Student: The target is a DUF3299 domain-containing protein: MGKVRIKRSLLASALLLGLWGGSAQAEPFIVTWGELRADRPSSCSALLENYLTQPKCTQQAASARLLSRQYEKCAPGSADLDGKTVRIAGYAHPLEFQFKDVKEFLLIPPLRRDCTHPPPPLPDQVISVQFPNGMDVNADPVWVTGVLRRERAKTHLATANYTLQATSVTQATIPEVSLTN

The starting minibinder is: MTREEFLALIRAIKRDLERFVRETGLMPGDLATVREIERLVANPRITPAQAKAARRDLAAIHFRQWLYKEFLKQ

A model of the two together, with the target as the first chain:
């Protein structure tokens, strides 16, 4: 008699614990590349202005900006977005020359490009994505969903100040990626 | 990806980069690197470490060319 009543009480308690465990996941929310760059220190304004106003488009000027490690500390990334489950659109590029079943790639915004704003993007505009399921990479933009961390990833392509553990990568449209820039 | 598939991709990238260097004057050193990589990968005795290094170098060249192309669109 007591053993049967105890077992049913334990099952009721397990159901209550199951309900709490099932409600813990945060829904992804869309972030913009503007939100990712929101925390640039005001003390960097002169340095960032110099980066943005370099002289005419030349091979020498473009090459110098590709080596711009001095700007990395002026693009720290957002503390408020660290650890959040987010959804963001951008363009994917693999770390090795392999375009099928890509599990690690950089995600980059649509870059504004003129002679005053040459590449590379600053580290708060680069996300190093891990996607264990893999994807085929092409020129089309993608939506990436996952846990974003403010965390430095130095790669041979670029420095990122964000990492993202992706659970989903889907095709995006050019209008969609423009809206999140 | 087989060595023969990799060579085909290298040759396609080389042709596009040759056109880009001719039209813009940008990346002539990177073109020389692609030509060395093509020669290395054409050797059937290429080691796995050499093939990995080639894929990394090509990814960097491909990424730089893409950034330059976006730079020049304006």
């Amino acid at each position: 008699m007591g053993k049967v009543r105890i077992k049913r009480s334990l099952l009721a308690s397990a159901l209550l614990l199951g309900l709490w465990g099932g409600s813990a996941q945060a829904e992804p929310f869309i972030v913009t590349w503007g939100e990712l760059r929101a925390d640039r220190p005001s003390s960097c304004s002169a340095l960032l202005e110099n980066y943005l106003t370099q002289p005419k488009c030349t091979q020498q000027a473009a090459s110098a900006r590709l080596l711009s490690r001095q700007y990395e500390k002026c693009a720290p990334g957002s503390a408020d977005l660290d650890g959040k489950t987010v959804r963001i659109a951008g363009y994917a590029h693999p770390l090795e020359f392999q375009f099928k079943d890509v599990k690690e790639f950089l995600l980059i915004p649509p870059l504004r490009r003129d002679c005053t704003h040459p590449p590379p993007p600053l580290p708060d505009q680069v996300i190093s994505v891990q996607f264990p399921n893999g994807m085929d990479v092409n020129a089309d933009p993608v939506w990436v969903t996952g846990v974003l961390r403010r965390e430095r990833a130095k790669t041979h392509l670029a420095t990122a100040n964000y990492t993202l553990q992706a659970t989903s990568v889907t095709q995006a449209t050019i209008p969609e990626v423009s809206l999140t820039n | 990806m087989t060595r023969e598939e990799f060579l085909a991709l290298i040759r396609a990238i080389k042709r596009d980069l040759e056109r880009f260097v001719r039209e813009t004057g940008l990346m002539p050193g990177d073109l020389a690197t692609v030509r060395e990589i093509e020669r290395l990968v054409a050797n059937p005795r290429i080691t796995p470490a050499q093939a990995k290094a080639a894929r990394r170098d090509l990814a960097a060249i491909h990424f730089r060319q893409w950034l330059y192309k976006e730079f020049l669109k304006q």

Tutor: All the structures here are computed models, and the binding outcomes are predictions drawn from them, not measurements.

Student: The binder's L67, in helix 3, rests against the target's L111. How does L to F at position 67 fare against the start?

Tutor: It is predicted to fare worse, so leucine stays. The ring reaches target I108, L111 and P121, and binder E70 gains contact with L111. The added bulk may fit awkwardly despite touching more.

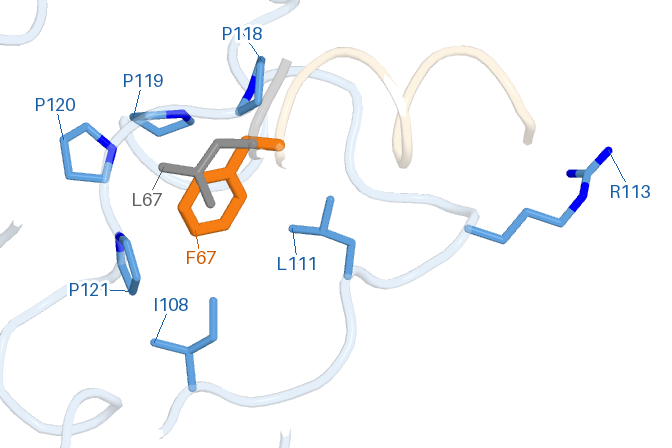
L to F at position 67, with the old side chain gray, the new one orange, and target residues including I108, L111 and P121 blue. In every panel, a dashed line is a polar contact in that particular model; a bond that most other predictions lack is treated as absent in the text.

Student: Binder F71, in helix 3, lies against target C115, P118 and P119. Might F to A at position 71 bind more poorly?

Tutor: No, it is expected to bind better and becomes the best design so far. Alanine touches only P118, suggesting that this target loop accommodates a small group more easily.

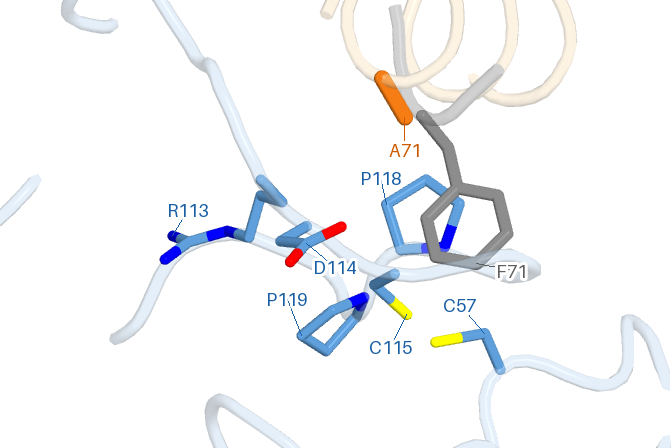
F to A at position 71, with target C115, P118 and P119.

Student: Binder L58, in helix 3, meets target F97. Is L to N at position 58 bad news?

Tutor: Yes, predicted binding suffers greatly. The candidate has no reliable modelled placement. A polar amide is probably a poor substitute for leucine beside that aromatic ring.

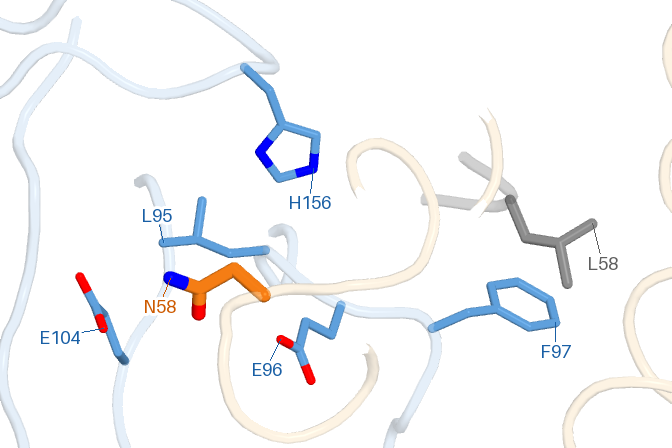
L to N at position 58, overlaid on the earlier design's pose, with target L95, E96 and F97.

Student: Binder F63, in helix 3, contacts target H93, I108 and L157. How does F to L at position 63 compare?

Tutor: It fares better in the prediction and is carried forward. Leucine keeps H93 and L157 but leaves I108, while binder H62 loses its packing and hydrogen bond with H93. Those losses don't explain the gain, though a smaller hydrophobic group may fit more comfortably.

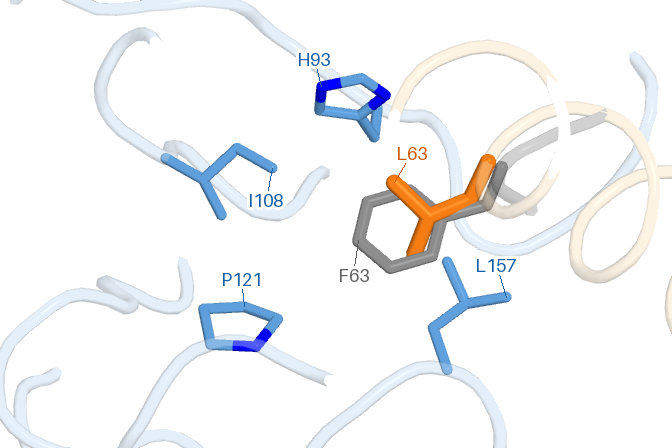
F to L at position 63, with target H93, I108 and L157.

Student: Binder E70, in helix 3, only grazes target P110 and L111. Might E to L at position 70 weaken binding?

Tutor: Yes, much poorer binding is expected. Leucine finds no lasting contact. Elsewhere, the salt bridge to target E96 shifts from binder R55 to R56, and target H93 gains hydrogen bonds with binder H62 and L63 but loses contact with W66. These mixed changes leave the cause unclear.

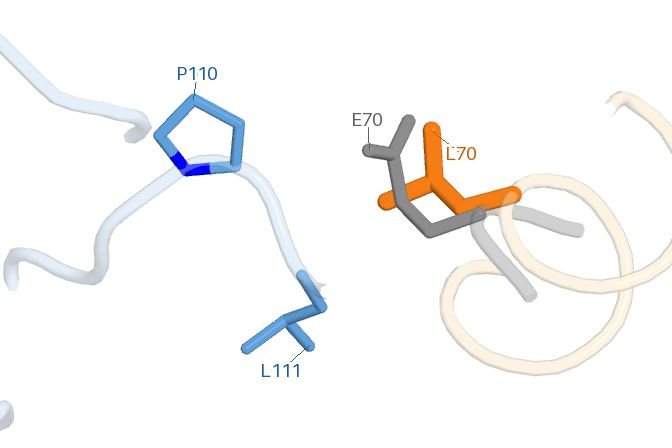
E to L at position 70, with target P110 and L111.

Student: Binder R55, in helix 3, lies along target E96, forms a salt bridge with it, and shares a backbone hydrogen bond with target F97. Does R to V at position 55 hurt?

Tutor: Yes, predicted binding drops sharply, and no dependable pose emerges. Valine cannot form the salt bridge, and its branching may also strain the helix.

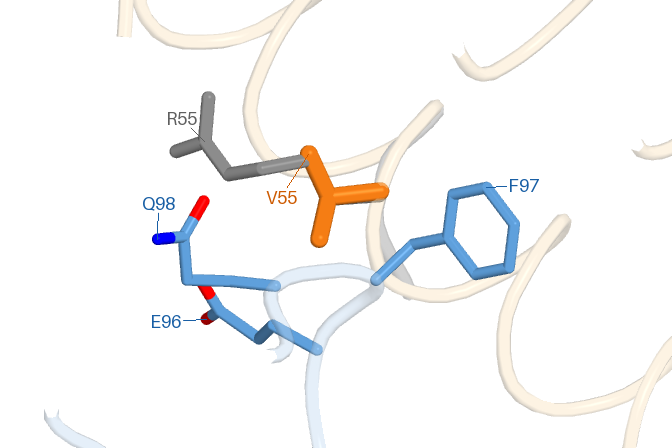
R to V at position 55, overlaid on the earlier design's pose, with target E96, F97 and Q98.

Student: Binder Y68, in helix 3, covers target T116, H117 and P118 and hydrogen-bonds to H117. How does Y to S at position 68 fare?

Tutor: About equally, by prediction, so tyrosine stays. Serine just brushes T116 and P118, which suggests the ring's contacts are dispensable.

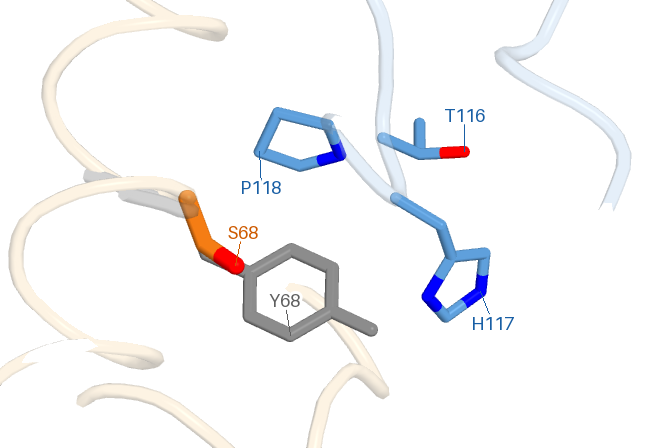
Y to S at position 68, with target T116, H117 and P118.

Student: Might R to K at position 55, replacing the arginine paired with target E96, bind more poorly?

Tutor: Yes, far poorer binding is expected. Lysine keeps the backbone bond to target F97 but loses the salt bridge and packing with E96, and binder R56 stops leaning on E96 too. Positive charge apparently isn't enough without arginine's reach and broad guanidinium group.

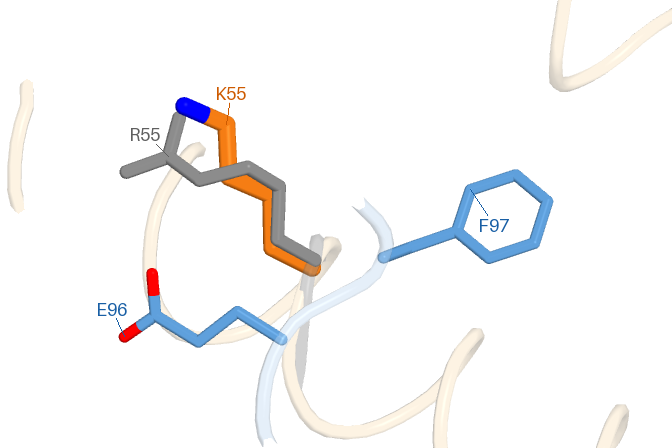
R to K at position 55, with target E96 and F97.

Student: Is L to N at position 67, where leucine touches target L111, bad news?

Tutor: Yes, modelled binding suffers badly. Asparagine still touches L111, but probably pays a price for putting a polar group there. Taken with the phenylalanine candidate, this suggests a preference for a medium-sized hydrophobic residue.

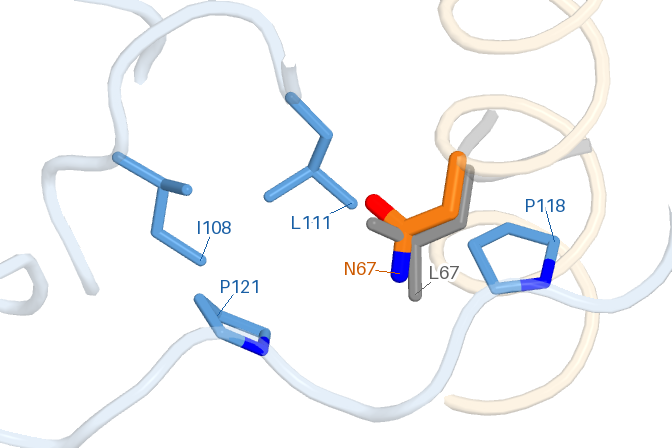
L to N at position 67, with target I108, L111 and P118.

Student: Binder W66, in helix 3, spans Y91, H93 and I108 on the target's strands, plus its loop residue L111. How does W to M at position 66 do?

Tutor: It is predicted to do far worse. Methionine keeps only H93 and I108, and binder A71 loses target P118. Binder H62 and L63 gain hydrogen bonds to H93, but these seemingly cannot replace the broad indole surface.

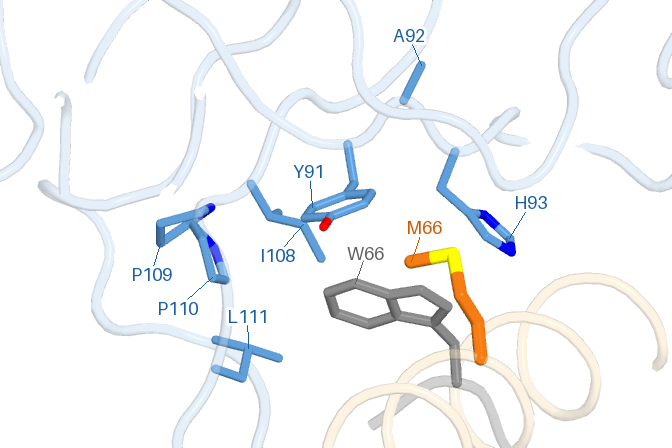
W to M at position 66, with target Y91, H93, I108 and L111.

Student: Returning to the arginine beside target E96 and F97, might R to H at position 55 weaken binding?

Tutor: Yes, a large loss is expected, and the binder's placement is uncertain. Histidine is shorter and mostly neutral, so it likely cannot sustain the salt bridge.

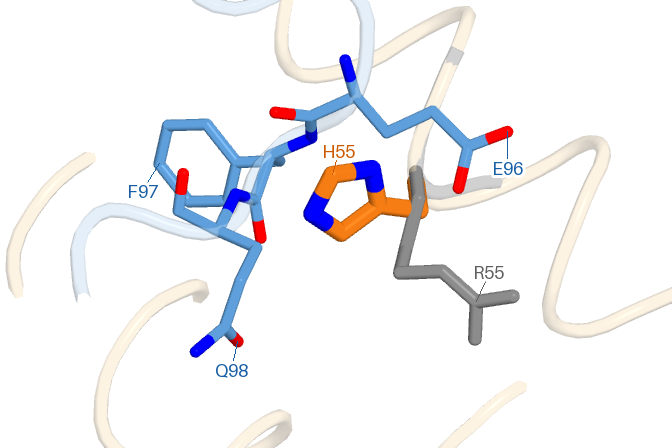
R to H at position 55, overlaid on the earlier design's pose, with target E96, F97 and Q98.

Student: Binder A71 sits against target P118. Does A to D at position 71 spell trouble?

Tutor: Yes, predicted binding falls steeply. Aspartate touches target C115 instead, with no salt bridge. Its unpaired charge may be costly here, so alanine stays.

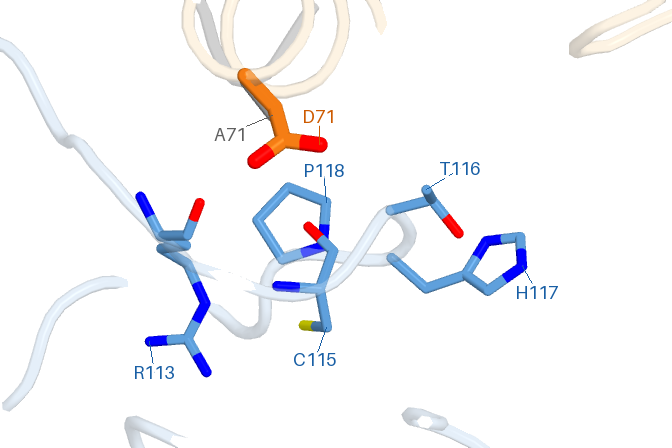
A to D at position 71, with target C115 and P118.

Student: How does W to I at position 66 fare, replacing the ring against target Y91, H93, I108 and L111?

Tutor: Far worse in the prediction, with no trustworthy pose to inspect. As with methionine, being hydrophobic seems insufficient without tryptophan's size and flat shape.

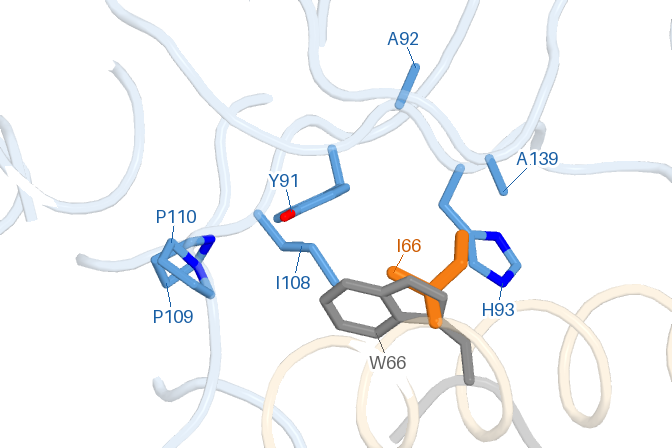
W to I at position 66, with target Y91, H93 and I108.

Student: Binder Y68 hydrogen-bonds to target H117. Might Y to F at position 68 bind more poorly?

Tutor: Yes, poorer binding is expected. Phenylalanine still covers target T116, H117 and P118 but lacks the bond. Serine also lacks it and is tolerated, so the cost may come from burying a ring without a compensating polar contact.

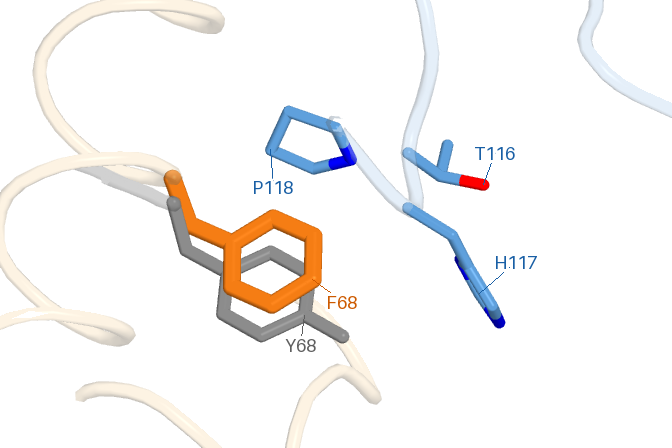
Y to F at position 68, with target T116, H117 and P118.

Student: Over in helix 1, binder I13 touches target F97. Is I to F at position 13 bad news?

Tutor: No, predicted binding rises, and this becomes the best design so far. The partner is still F97, and a larger, aromatic side chain plausibly fits against it more fully.

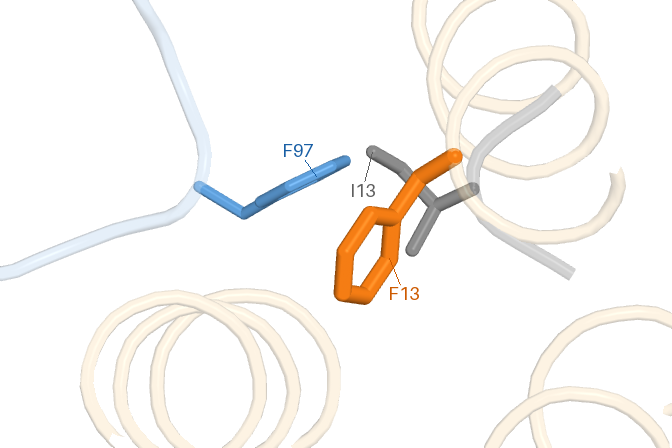
I to F at position 13, with target F97.

Student: Binder H62, in helix 3, contacts target F97 and F99. How does H to Y at position 62 compare?

Tutor: It is predicted to fare about equally, so histidine stays. Tyrosine meets the same phenylalanines, although binder W66 loses target L111. Either ring appears to serve.

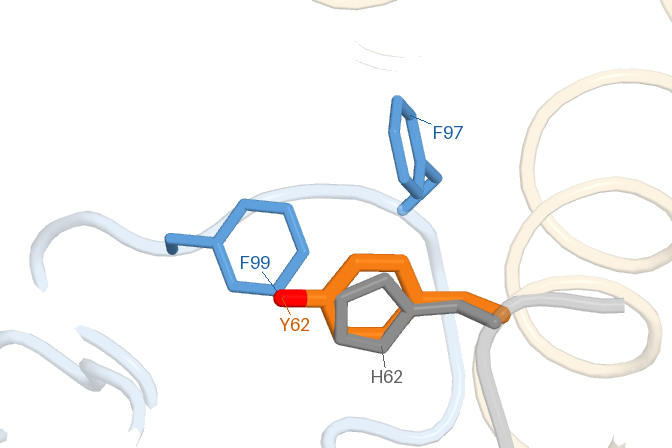
H to Y at position 62, with target F97 and F99.

Student: Binder K73, at the end of helix 3, skims target R112. Might K to E at position 73 weaken binding?

Tutor: No, similar binding is expected, and lysine remains. Glutamate makes no persistent contact despite the nearby arginine, so this position probably lies too far out to matter much.

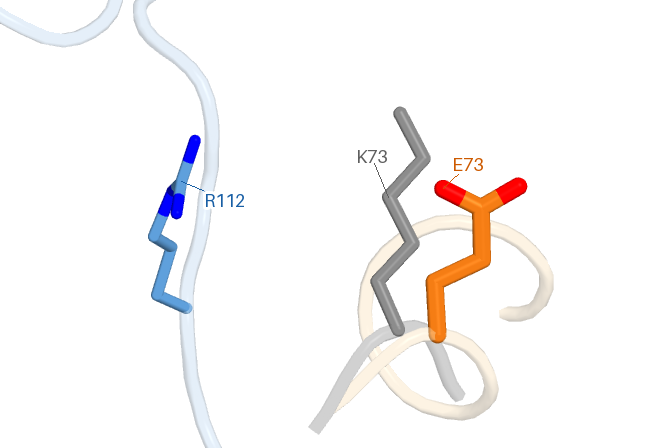
K to E at position 73, with target R112.

Student: Binder F13 now rests on target F97. Does F to V at position 13 hurt?

Tutor: Yes, predicted binding suffers. Valine still touches F97, but binder L9 no longer does. Binder K52, L63 and Q74 gain contacts with target E96, I108 and D114 respectively, which apparently cannot offset looser packing around F97.

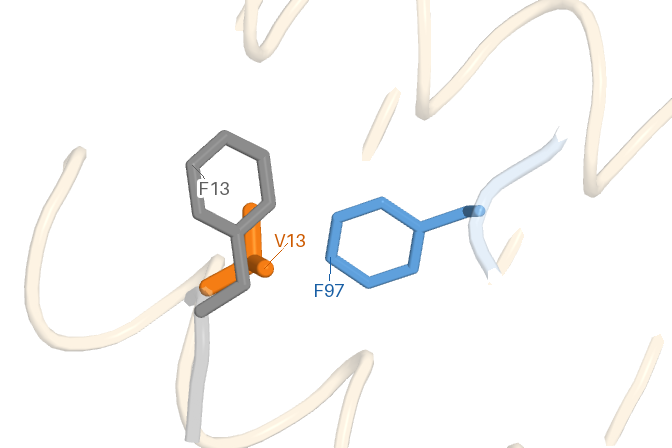
F to V at position 13, with target F97.

Student: Which candidate is best overall?

Tutor: The one combining three mutations: I to F at position 13, F to L at position 63 and F to A at position 71. It is predicted to bind far better than the start, with a confidently modelled interface. Its sequence is: MTREEFLALIRAFKRDLERFVRETGLMPGDLATVREIERLVANPRITPAQAKAARRDLAAIHLRQWLYKEALKQ

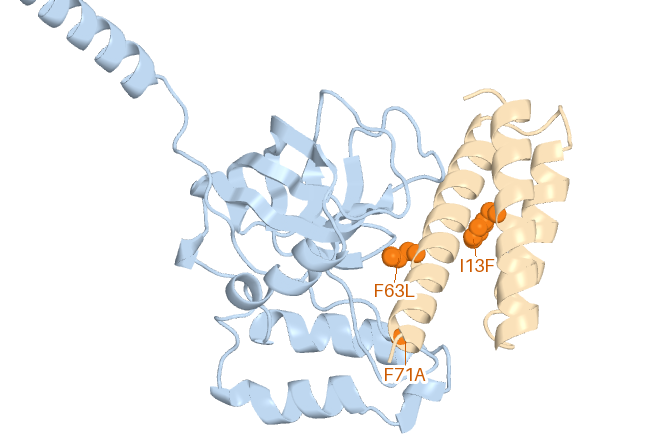
The whole final complex, with the target pale blue, the binder pale orange, and side chains that differ from the start as orange spheres.

Student: So what does this target want from a binder?

Tutor: The predictions favor hydrophobic side chains around the target's F97, with phenylalanine at binder position 13 and leucine at 58. They favor arginine at 55 to pair with target E96, and tryptophan at 66 to span target Y91, H93, I108 and L111. Bigger is not always better: leucine beats phenylalanine at binder positions 63 and 67, as alanine does at 71. Glutamate is worth keeping at 70, where it hydrogen-bonds to the backbone of target L111 in the final model.

The binder has more freedom at 62, with histidine or tyrosine, and at 73, with lysine or glutamate. Position 68 accepts tyrosine or serine, while phenylalanine does less well. The predictions argue against polar amides at 58 or 67, a negative charge at 71, smaller side chains at 13 or 66, and replacing the arginine at 55, even with lysine.